Editing a nanobody against a Paenibacillus RNA 2'-phosphotransferase

The surface this nanobody covered on RNA 2'-phosphotransferase from Paenibacillus was mostly helical, mixing hydrophobic side chains with glutamines, threonines and an arginine. It extended onto a short stretch of strand and loop carrying acidic residues.

Target sequence: MDKKTELSLSKFISKVLRHEAKRFGLDQDEDNFVNLTQFIQVIRQEFTGSASIVDIQYLLTSSEKQGIKRFQIEGDKVRATYKHTWKKGKQLNDNFTNDEL

Starting nanobody sequence: QVQLQESGGGLVQAGGSLRLSCAASGTLDNVVGEGWYRQAPGKERELVASILFFGNIYYADSVKGRFTISRDNAKNTVYLQMNSLKPEDTAVYYCAVHELDIYKNGEPKEYWGQGTQVTVSS

Here is the predicted structure of the unmutated complex.
């Protein structure tokens, strides 16, 4: 996967998980996790470039910003990482914006 | 299309070991991941271990260090090696494959095995 597509894909992944899960029919649990397989379906259907299942999984496991993993996979579920204002059961708002997409 | 056949369950004393196998027949296309789930009487089914198509591995906290998931691609088989078994591990164990269905616009599709009983006596 070339670097332009990789960057575009990682930005799209982040936008969906951080801001638009509901728009794409992804139900977040109380810890902001969505189902991994459904998430990958959404990315493959909605991303304008070419993205394989392997490419999406690689980015979900390897993408970092300033040494911090941008996403978390726990078995069959996935979420974006929130670094400053996340509190369990009480998300400060905002579309928490310290992480740019 | 895909059929999963589990084997290797049984009765074992606490501290013992079992190895579960899940052989898949048919074509596995667009696999997201494969996993072992378990369900004890009166409890909800829980994910025990999984392996993504890319190779990322997950274990539930209750089994870390005791269970190992692995895959043999040539045999199309996923294994769960269970060591240091405890009575709390008693459950029906199910293997599952999660994929995207190429014939239904990439919708999620799950295949499940029939389940194999693991009973750990104290």
């Amino acid at each position: 996967m070339d670097k332009k597509t990789e960057l575009s894909l990682s930005k799209f992944i982040s936008k969906v998980l951080r801001h638009e899960a509901k728009r794409f029919g992804l139900d977040q649990d109380e810890d902001n996790f969505v189902n991994l397989t459904q998430f990958i379906q959404v990315i493959r259907q909605e991303f304008t470039g070419s993205a394989s299942i392997v490419d999406i999984q690689y980015l979900l496991t390897s993408s970092e910003k300033q040494g911090i993993k941008r996403f978390q996979i726990e078995g069959d579920k996935v979420r974006a990482t929130y670094k400053h204002t996340w509190k369990k059961g009480k998300q400060l708002n905002d579309n928490f914006t310290n992480d740019e997409l | 299309q895909v059929q999963l056949q589990e084997s290797g369950g049984g009765l074992v004393q606490a501290g013992g070991s079992l190895r579960l196998s899940c052989a898949a027949s048919g074509t596995l296309d667009n696999v997201v991941g494969e996993g072992w789930y378990r369900q004890a009487p009166g409890k909800e089914r829980e994910l025990v271990a999984s392996i993504l198509f890319f190779g990322n591995i997950y274990y539930a906290d209750s089994v870390k260090g005791r269970f190992t998931i692995s895959r043999d691609n040539a045999k199309n088989t996923v294994y769960l090696q269970m060591n240091s078994l405890k009575p709390e591990d008693t459950a029906v164990y199910y293997c599952a494959v999660h994929e995207l269905d190429i014939y239904k616009n990439g919708e999620p599709k799950e295949y499940w095995g029939q389940g194999t009983q693991v009973t750990v006596s104290s």

Residues are numbered sequentially along each chain, not by an antibody scheme. Of the nanobody's three binding loops, CDR1 initially lay against target Leu36, Thr37, Ile40 and Ile53. CDR2 reached from target Val54 and Gln57 to Ile73, Glu74 and Gly75, while CDR3 covered the helix around target Gln41, and the framework met target Gly75 and Asp76. All structures and effects on binding here are a prediction model's presumably reasonable guesses, not measurements.

The first mutant changed binder Phe54 to Leu in CDR2 and was predicted to bind better than the starting design. Phenylalanine had rested against target Val54 and Tyr58. Leucine traded the Val54 contact for packing against target Gln57 and kept the backbone hydrogen bond to that residue, suggesting that the smaller, branched side chain fitted more comfortably. This mutant became the current lead.

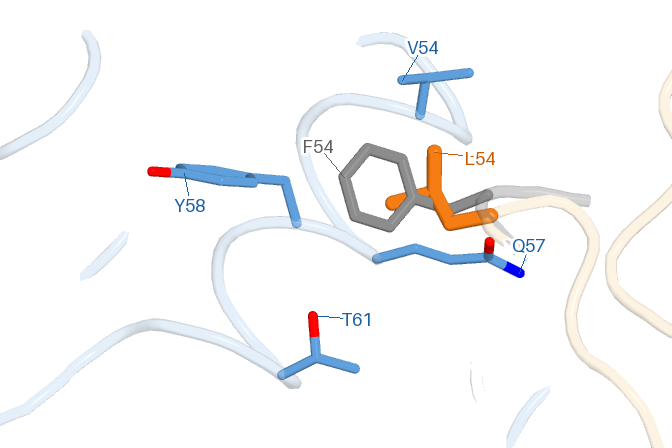
Binder Phe54 to Leu, with the old side chain gray, the new one orange, and target Val54, Gln57, Tyr58 and Thr61 blue. These views use one predicted model apiece and draw its polar contacts as dashes; the discussion ignores those that don't recur across predictions.

Changing binder Tyr58 to Thr, also in CDR2, lowered predicted affinity. Tyrosine had covered target Glu74 and Gly75, whereas threonine reached only Glu74. Glycine leaves its backbone open to a flat ring, so losing that cover plausibly explained the decline. The edit was dropped.

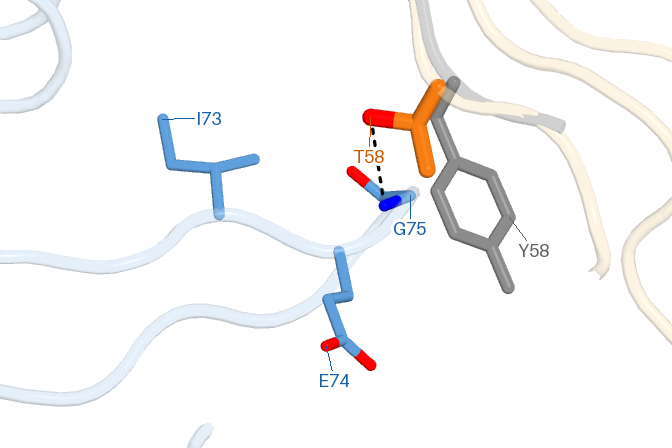
Binder Tyr58 to Thr beside target Ile73, Glu74 and Gly75.

The next mutant paired binder Tyr58 to His with Pro108 to Arg in CDR3, and was predicted to bind far worse. Proline had sat against target Thr37, Gln38 and Gln41, so the edits disturbed both the helical and strand regions. No reliable pose emerged to show which mattered more, and neither was kept.

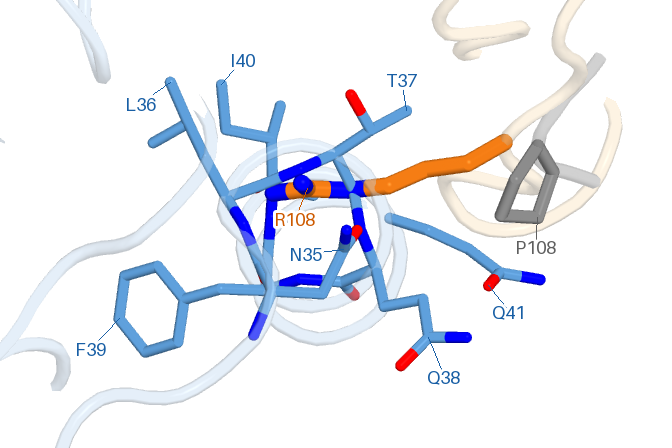
Binder Pro108 to Arg, overlaid on the earlier pose near target Thr37, Gln38 and Gln41.

Editing binder Gly106 to Tyr in CDR3 was predicted to boost binding. Glycine had only grazed target Gln41, but tyrosine lay against target Arg44 and Ile53 and hydrogen-bonded to the arginine. Filling this unused surface probably helped, although other contacts shifted too: binder Asn105 gained packing on target Gln45, and a backbone bond to target Gln57 passed from binder Leu54 to Val31. Tyr106 joined Leu54 in the current lead.

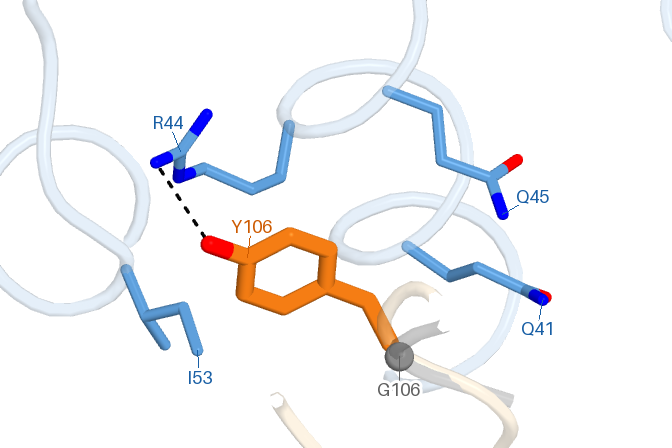
Binder Gly106 to Tyr among target Gln41, Arg44, Gln45 and Ile53.

With binder Asn30 to Glu in CDR1 and Phe53 to Tyr in CDR2, the modelled interaction stayed about as strong. The two positions kept their respective contacts with target Ile53 and Val54. Glu30 added a salt bridge to target Arg44, but binder Tyr106 lost its hydrogen bond to that arginine, so one partner may simply have displaced another. The current lead stood.

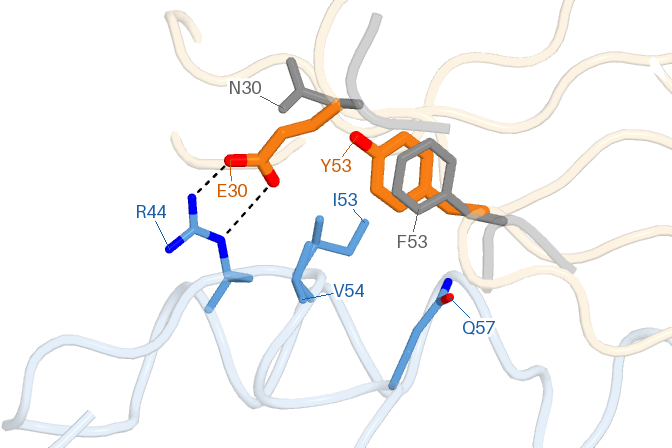
Binder Asn30 to Glu and Phe53 to Tyr, with target Arg44, Ile53, Val54 and Gln57.

Binder Leu52 to Ile in CDR2, together with Tyr106 to Asn, was predicted to be tolerated, without gain. Leucine had packed against target Leu36 and Ile73, which isoleucine only brushed. Asparagine lost target Ile53 but retained packing and hydrogen bonding with Arg44, and added a backbone bond with target Gln41. The edits could have been individually neutral or offsetting, and neither was carried forward.

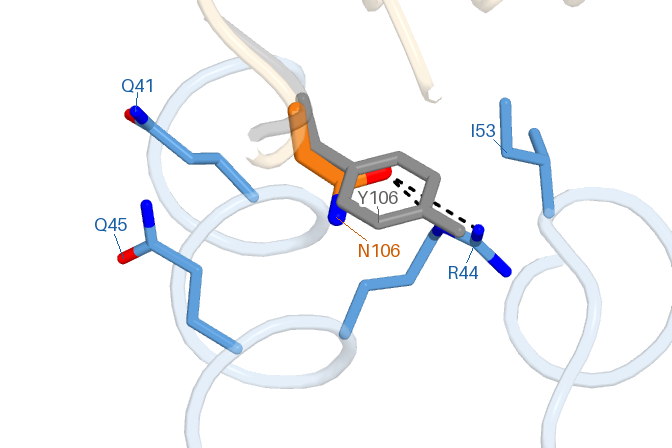
Binder Tyr106 to Asn near target Gln41, Arg44, Gln45 and Ile53.

Combining binder Val32 to Ala in CDR1 with Leu100 to Gln in CDR3 made predicted affinity far lower. Valine had touched target Leu36 and Ile40, and leucine had spanned target Thr37, Ile40, Gln41 and Ile53. Shrinking one and making the other polar probably undermined a shared hydrophobic patch, though the mutant could not be placed with confidence. It was discarded.

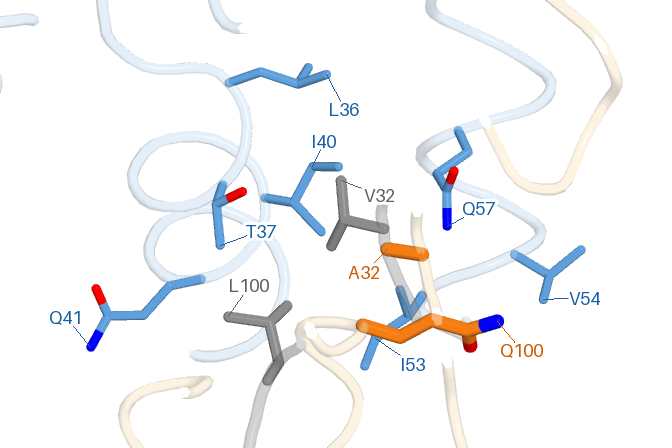
Binder Val32 to Ala and Leu100 to Gln, overlaid on the earlier pose by target Leu36, Ile40, Gln41 and Ile53.

The pairing of binder Tyr58 to Asp with Asn105 to Asp in CDR3 was predicted to be severely damaging and was rejected. Asparagine had met target Gln45 through packing and a backbone hydrogen bond, while the tyrosine ring had lain beside acidic target Glu74. Charge repulsion there was plausible, but without a dependable pose or separate edits the cause remained uncertain.

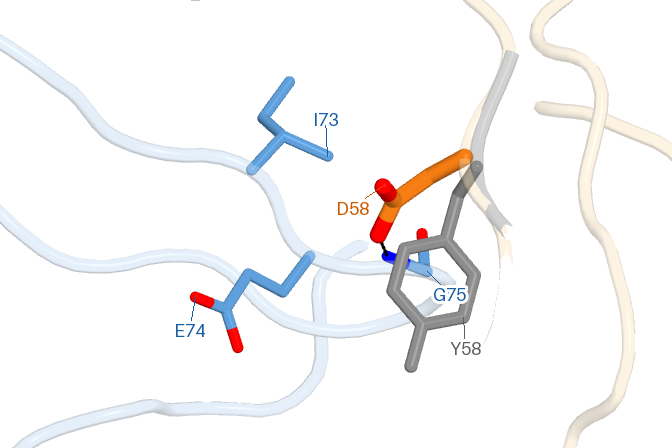
Binder Tyr58 to Asp with target Ile73, Glu74 and Gly75.

When binder His98 was changed to Ser in CDR3, the modelled interaction got weaker. Serine turned a glancing contact with target Thr37 into a hydrogen bond, but binder Pro108 lost its packing on that same threonine. The new bond apparently did not repay the loss, and histidine stayed.

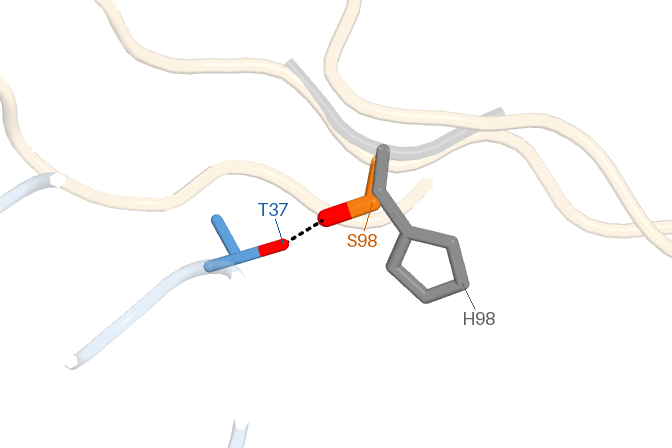
Binder His98 to Ser next to target Thr37.

Shortening binder Leu100 to Val was predicted to diminish binding. Valine still reached target Ile53 but no longer Thr37, Ile40 or Gln41. Since both side chains are hydrophobic, reach seemed to matter here, and leucine was retained.

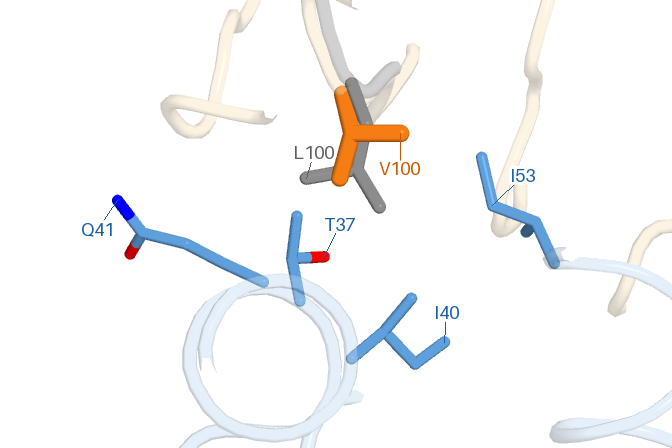
Binder Leu100 to Val facing target Thr37, Ile40, Gln41 and Ile53.

A mutant carrying binder Ser50 to Thr in CDR2 and His98 to Asn was predicted to bind about as well as the current lead. Threonine, with its extra methyl group, firmed up a faint contact with target Gly75, while asparagine, like histidine, only skimmed target Thr37. Neither edit was adopted.

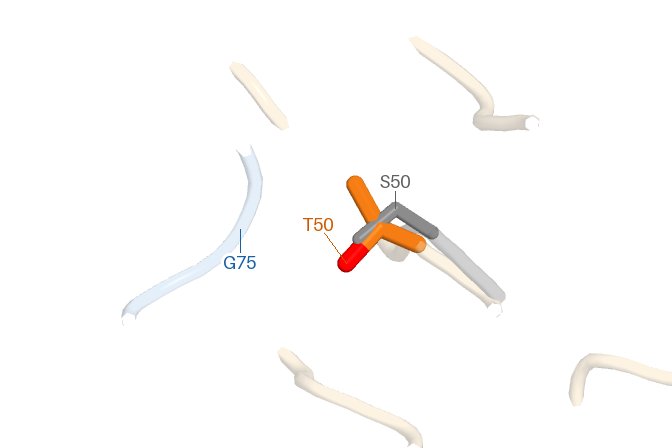
Binder Ser50 to Thr beside target Gly75.

Enlarging binder Tyr106 to Trp left predicted affinity essentially unchanged. Tryptophan lay against target Gln41, Arg44 and Ile53 without tyrosine's hydrogen bond to Arg44. Taken with the asparagine mutant, this suggested that covering the arginine mattered more than a particular ring or bond. Tyrosine remained.

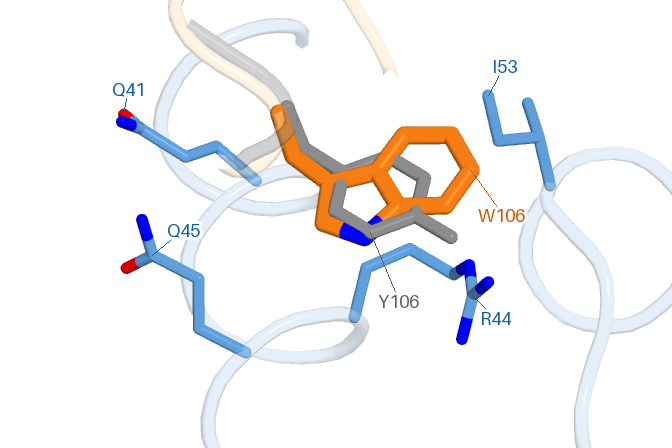
Binder Tyr106 to Trp among target Gln41, Arg44, Gln45 and Ile53.

Binder His98 to Tyr was predicted to be damaging and was not kept. The larger ring made only marginal contact with target Thr37 and Asp76, and binder Pro108 again came away from Thr37. Serine had brought the same loss and asparagine had not, so position 98 may have mattered mainly through the proline's packing.

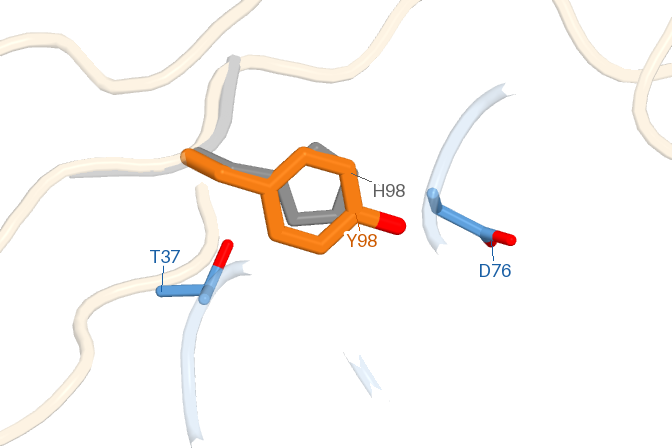
Binder His98 to Tyr near target Thr37 and Asp76.

With binder Pro108 changed to Glu, the modelled interaction became much weaker. Proline had rested on target Thr37 and Gln41, whereas the glutamate mutant had no trustworthy pose. The compact proline ring probably supplied both a snug contact and a backbone constraint that a flexible, charged side chain could not. The edit was dropped.

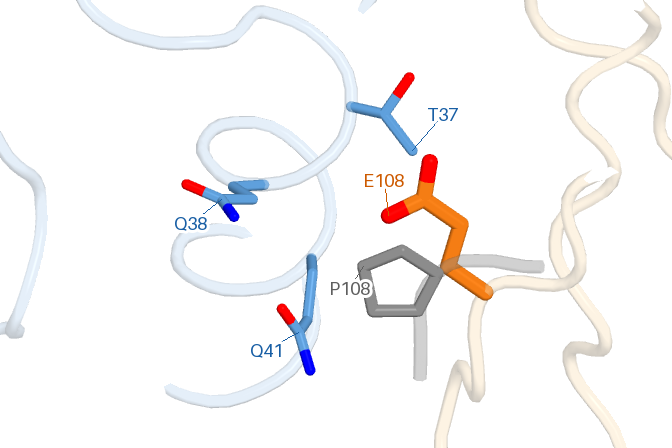
Binder Pro108 to Glu, overlaid on the earlier pose by target Thr37, Gln38 and Gln41.

Changing binder Phe53 to Trp was predicted to be roughly neutral. The bulkier ring only brushed target Val54, where phenylalanine had packed, while binder Leu52 and Leu54 gained contacts with target Gln57. Gains and losses may have cancelled, and the current lead was unchanged.

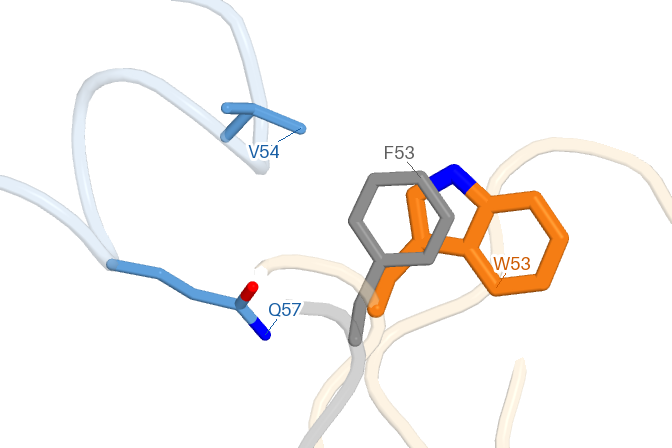
Binder Phe53 to Trp beside target Val54 and Gln57.

Together, binder Gly33 to Leu in CDR1 and Phe53 to Tyr were predicted to be advantageous. Glycine had made no steady contact, but leucine reached target Asp76. Tyrosine stayed on target Val54 and gained a backbone hydrogen bond with Gln57. Tyr53 had brought no net gain alongside Glu30, hinting at a role for Leu33, but neither edit was tested alone. Both entered the current lead.

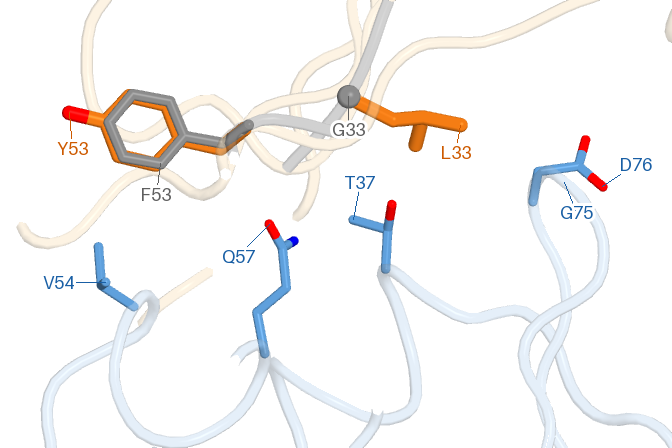
Binder Gly33 to Leu and Phe53 to Tyr, with target Val54, Gln57, Gly75 and Asp76.

Binder Tyr58 to Arg with Tyr106 to Gln was predicted to diminish binding greatly. Arginine hydrogen-bonded to the backbone of target Ile73 but gave up the packing on Glu74 and Gly75. Glutamine made a backbone bond with target Gln41 but left Arg44, and binder Asn105 lost target Gln45. Lost packing in both regions probably outweighed the new bonds, and the pair was rejected.

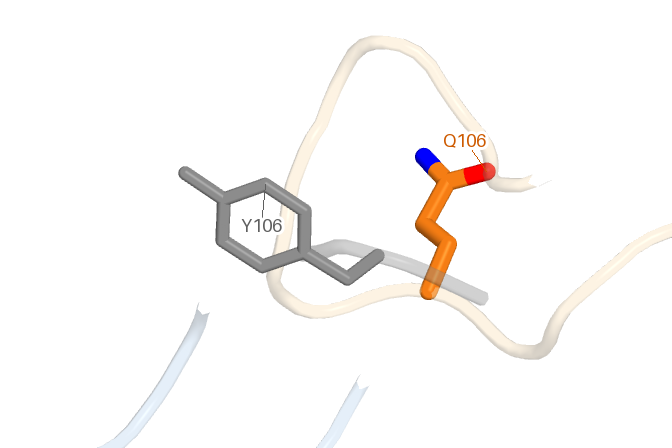
Binder Tyr106 to Gln, with the earlier binder overlaid on the new pose and no target residue near enough to draw.

The best design overall carried Gly33 to Leu, Phe53 to Tyr, Phe54 to Leu and Gly106 to Tyr. It was predicted to bind far better than the starting nanobody, with a confidently modelled interface.

Final nanobody sequence: QVQLQESGGGLVQAGGSLRLSCAASGTLDNVVLEGWYRQAPGKERELVASILYLGNIYYADSVKGRFTISRDNAKNTVYLQMNSLKPEDTAVYYCAVHELDIYKNYEPKEYWGQGTQVTVSS

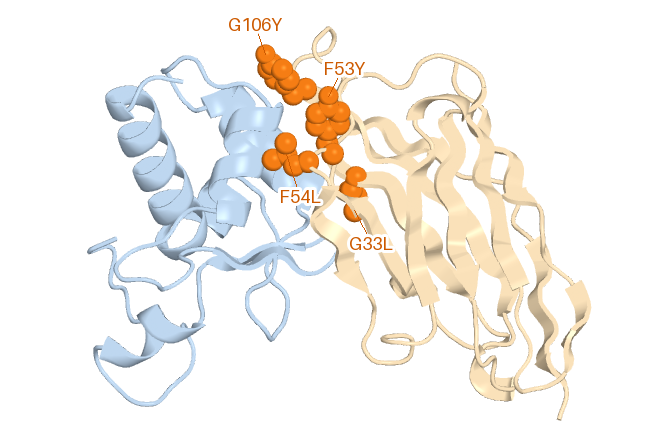
The whole final complex, with the target pale blue, the binder pale orange and the side chains that differ from the start as orange spheres.

On this target, the predictions favored hydrophobic cover of the helical patch around Thr37, Ile40 and Gln41, supplied by binder Val32, a full-length Leu100 and Pro108. They also favored binder Tyr58 lying over target Glu74 and Gly75, leucine at binder position 54 against target Gln57, and a side chain at binder position 106 that packed against target Arg44. Binder Leu33 and Tyr53 were favored as a pair, touching target Asp76 and Val54 respectively.

The predictions argued against shortening binder Leu100, replacing binder Tyr58 with smaller or charged residues, putting a charge at binder position 108, or loosening that proline through edits at position 98. An added hydrogen bond or salt bridge was no assurance of higher predicted affinity, especially when existing packing was lost along the way.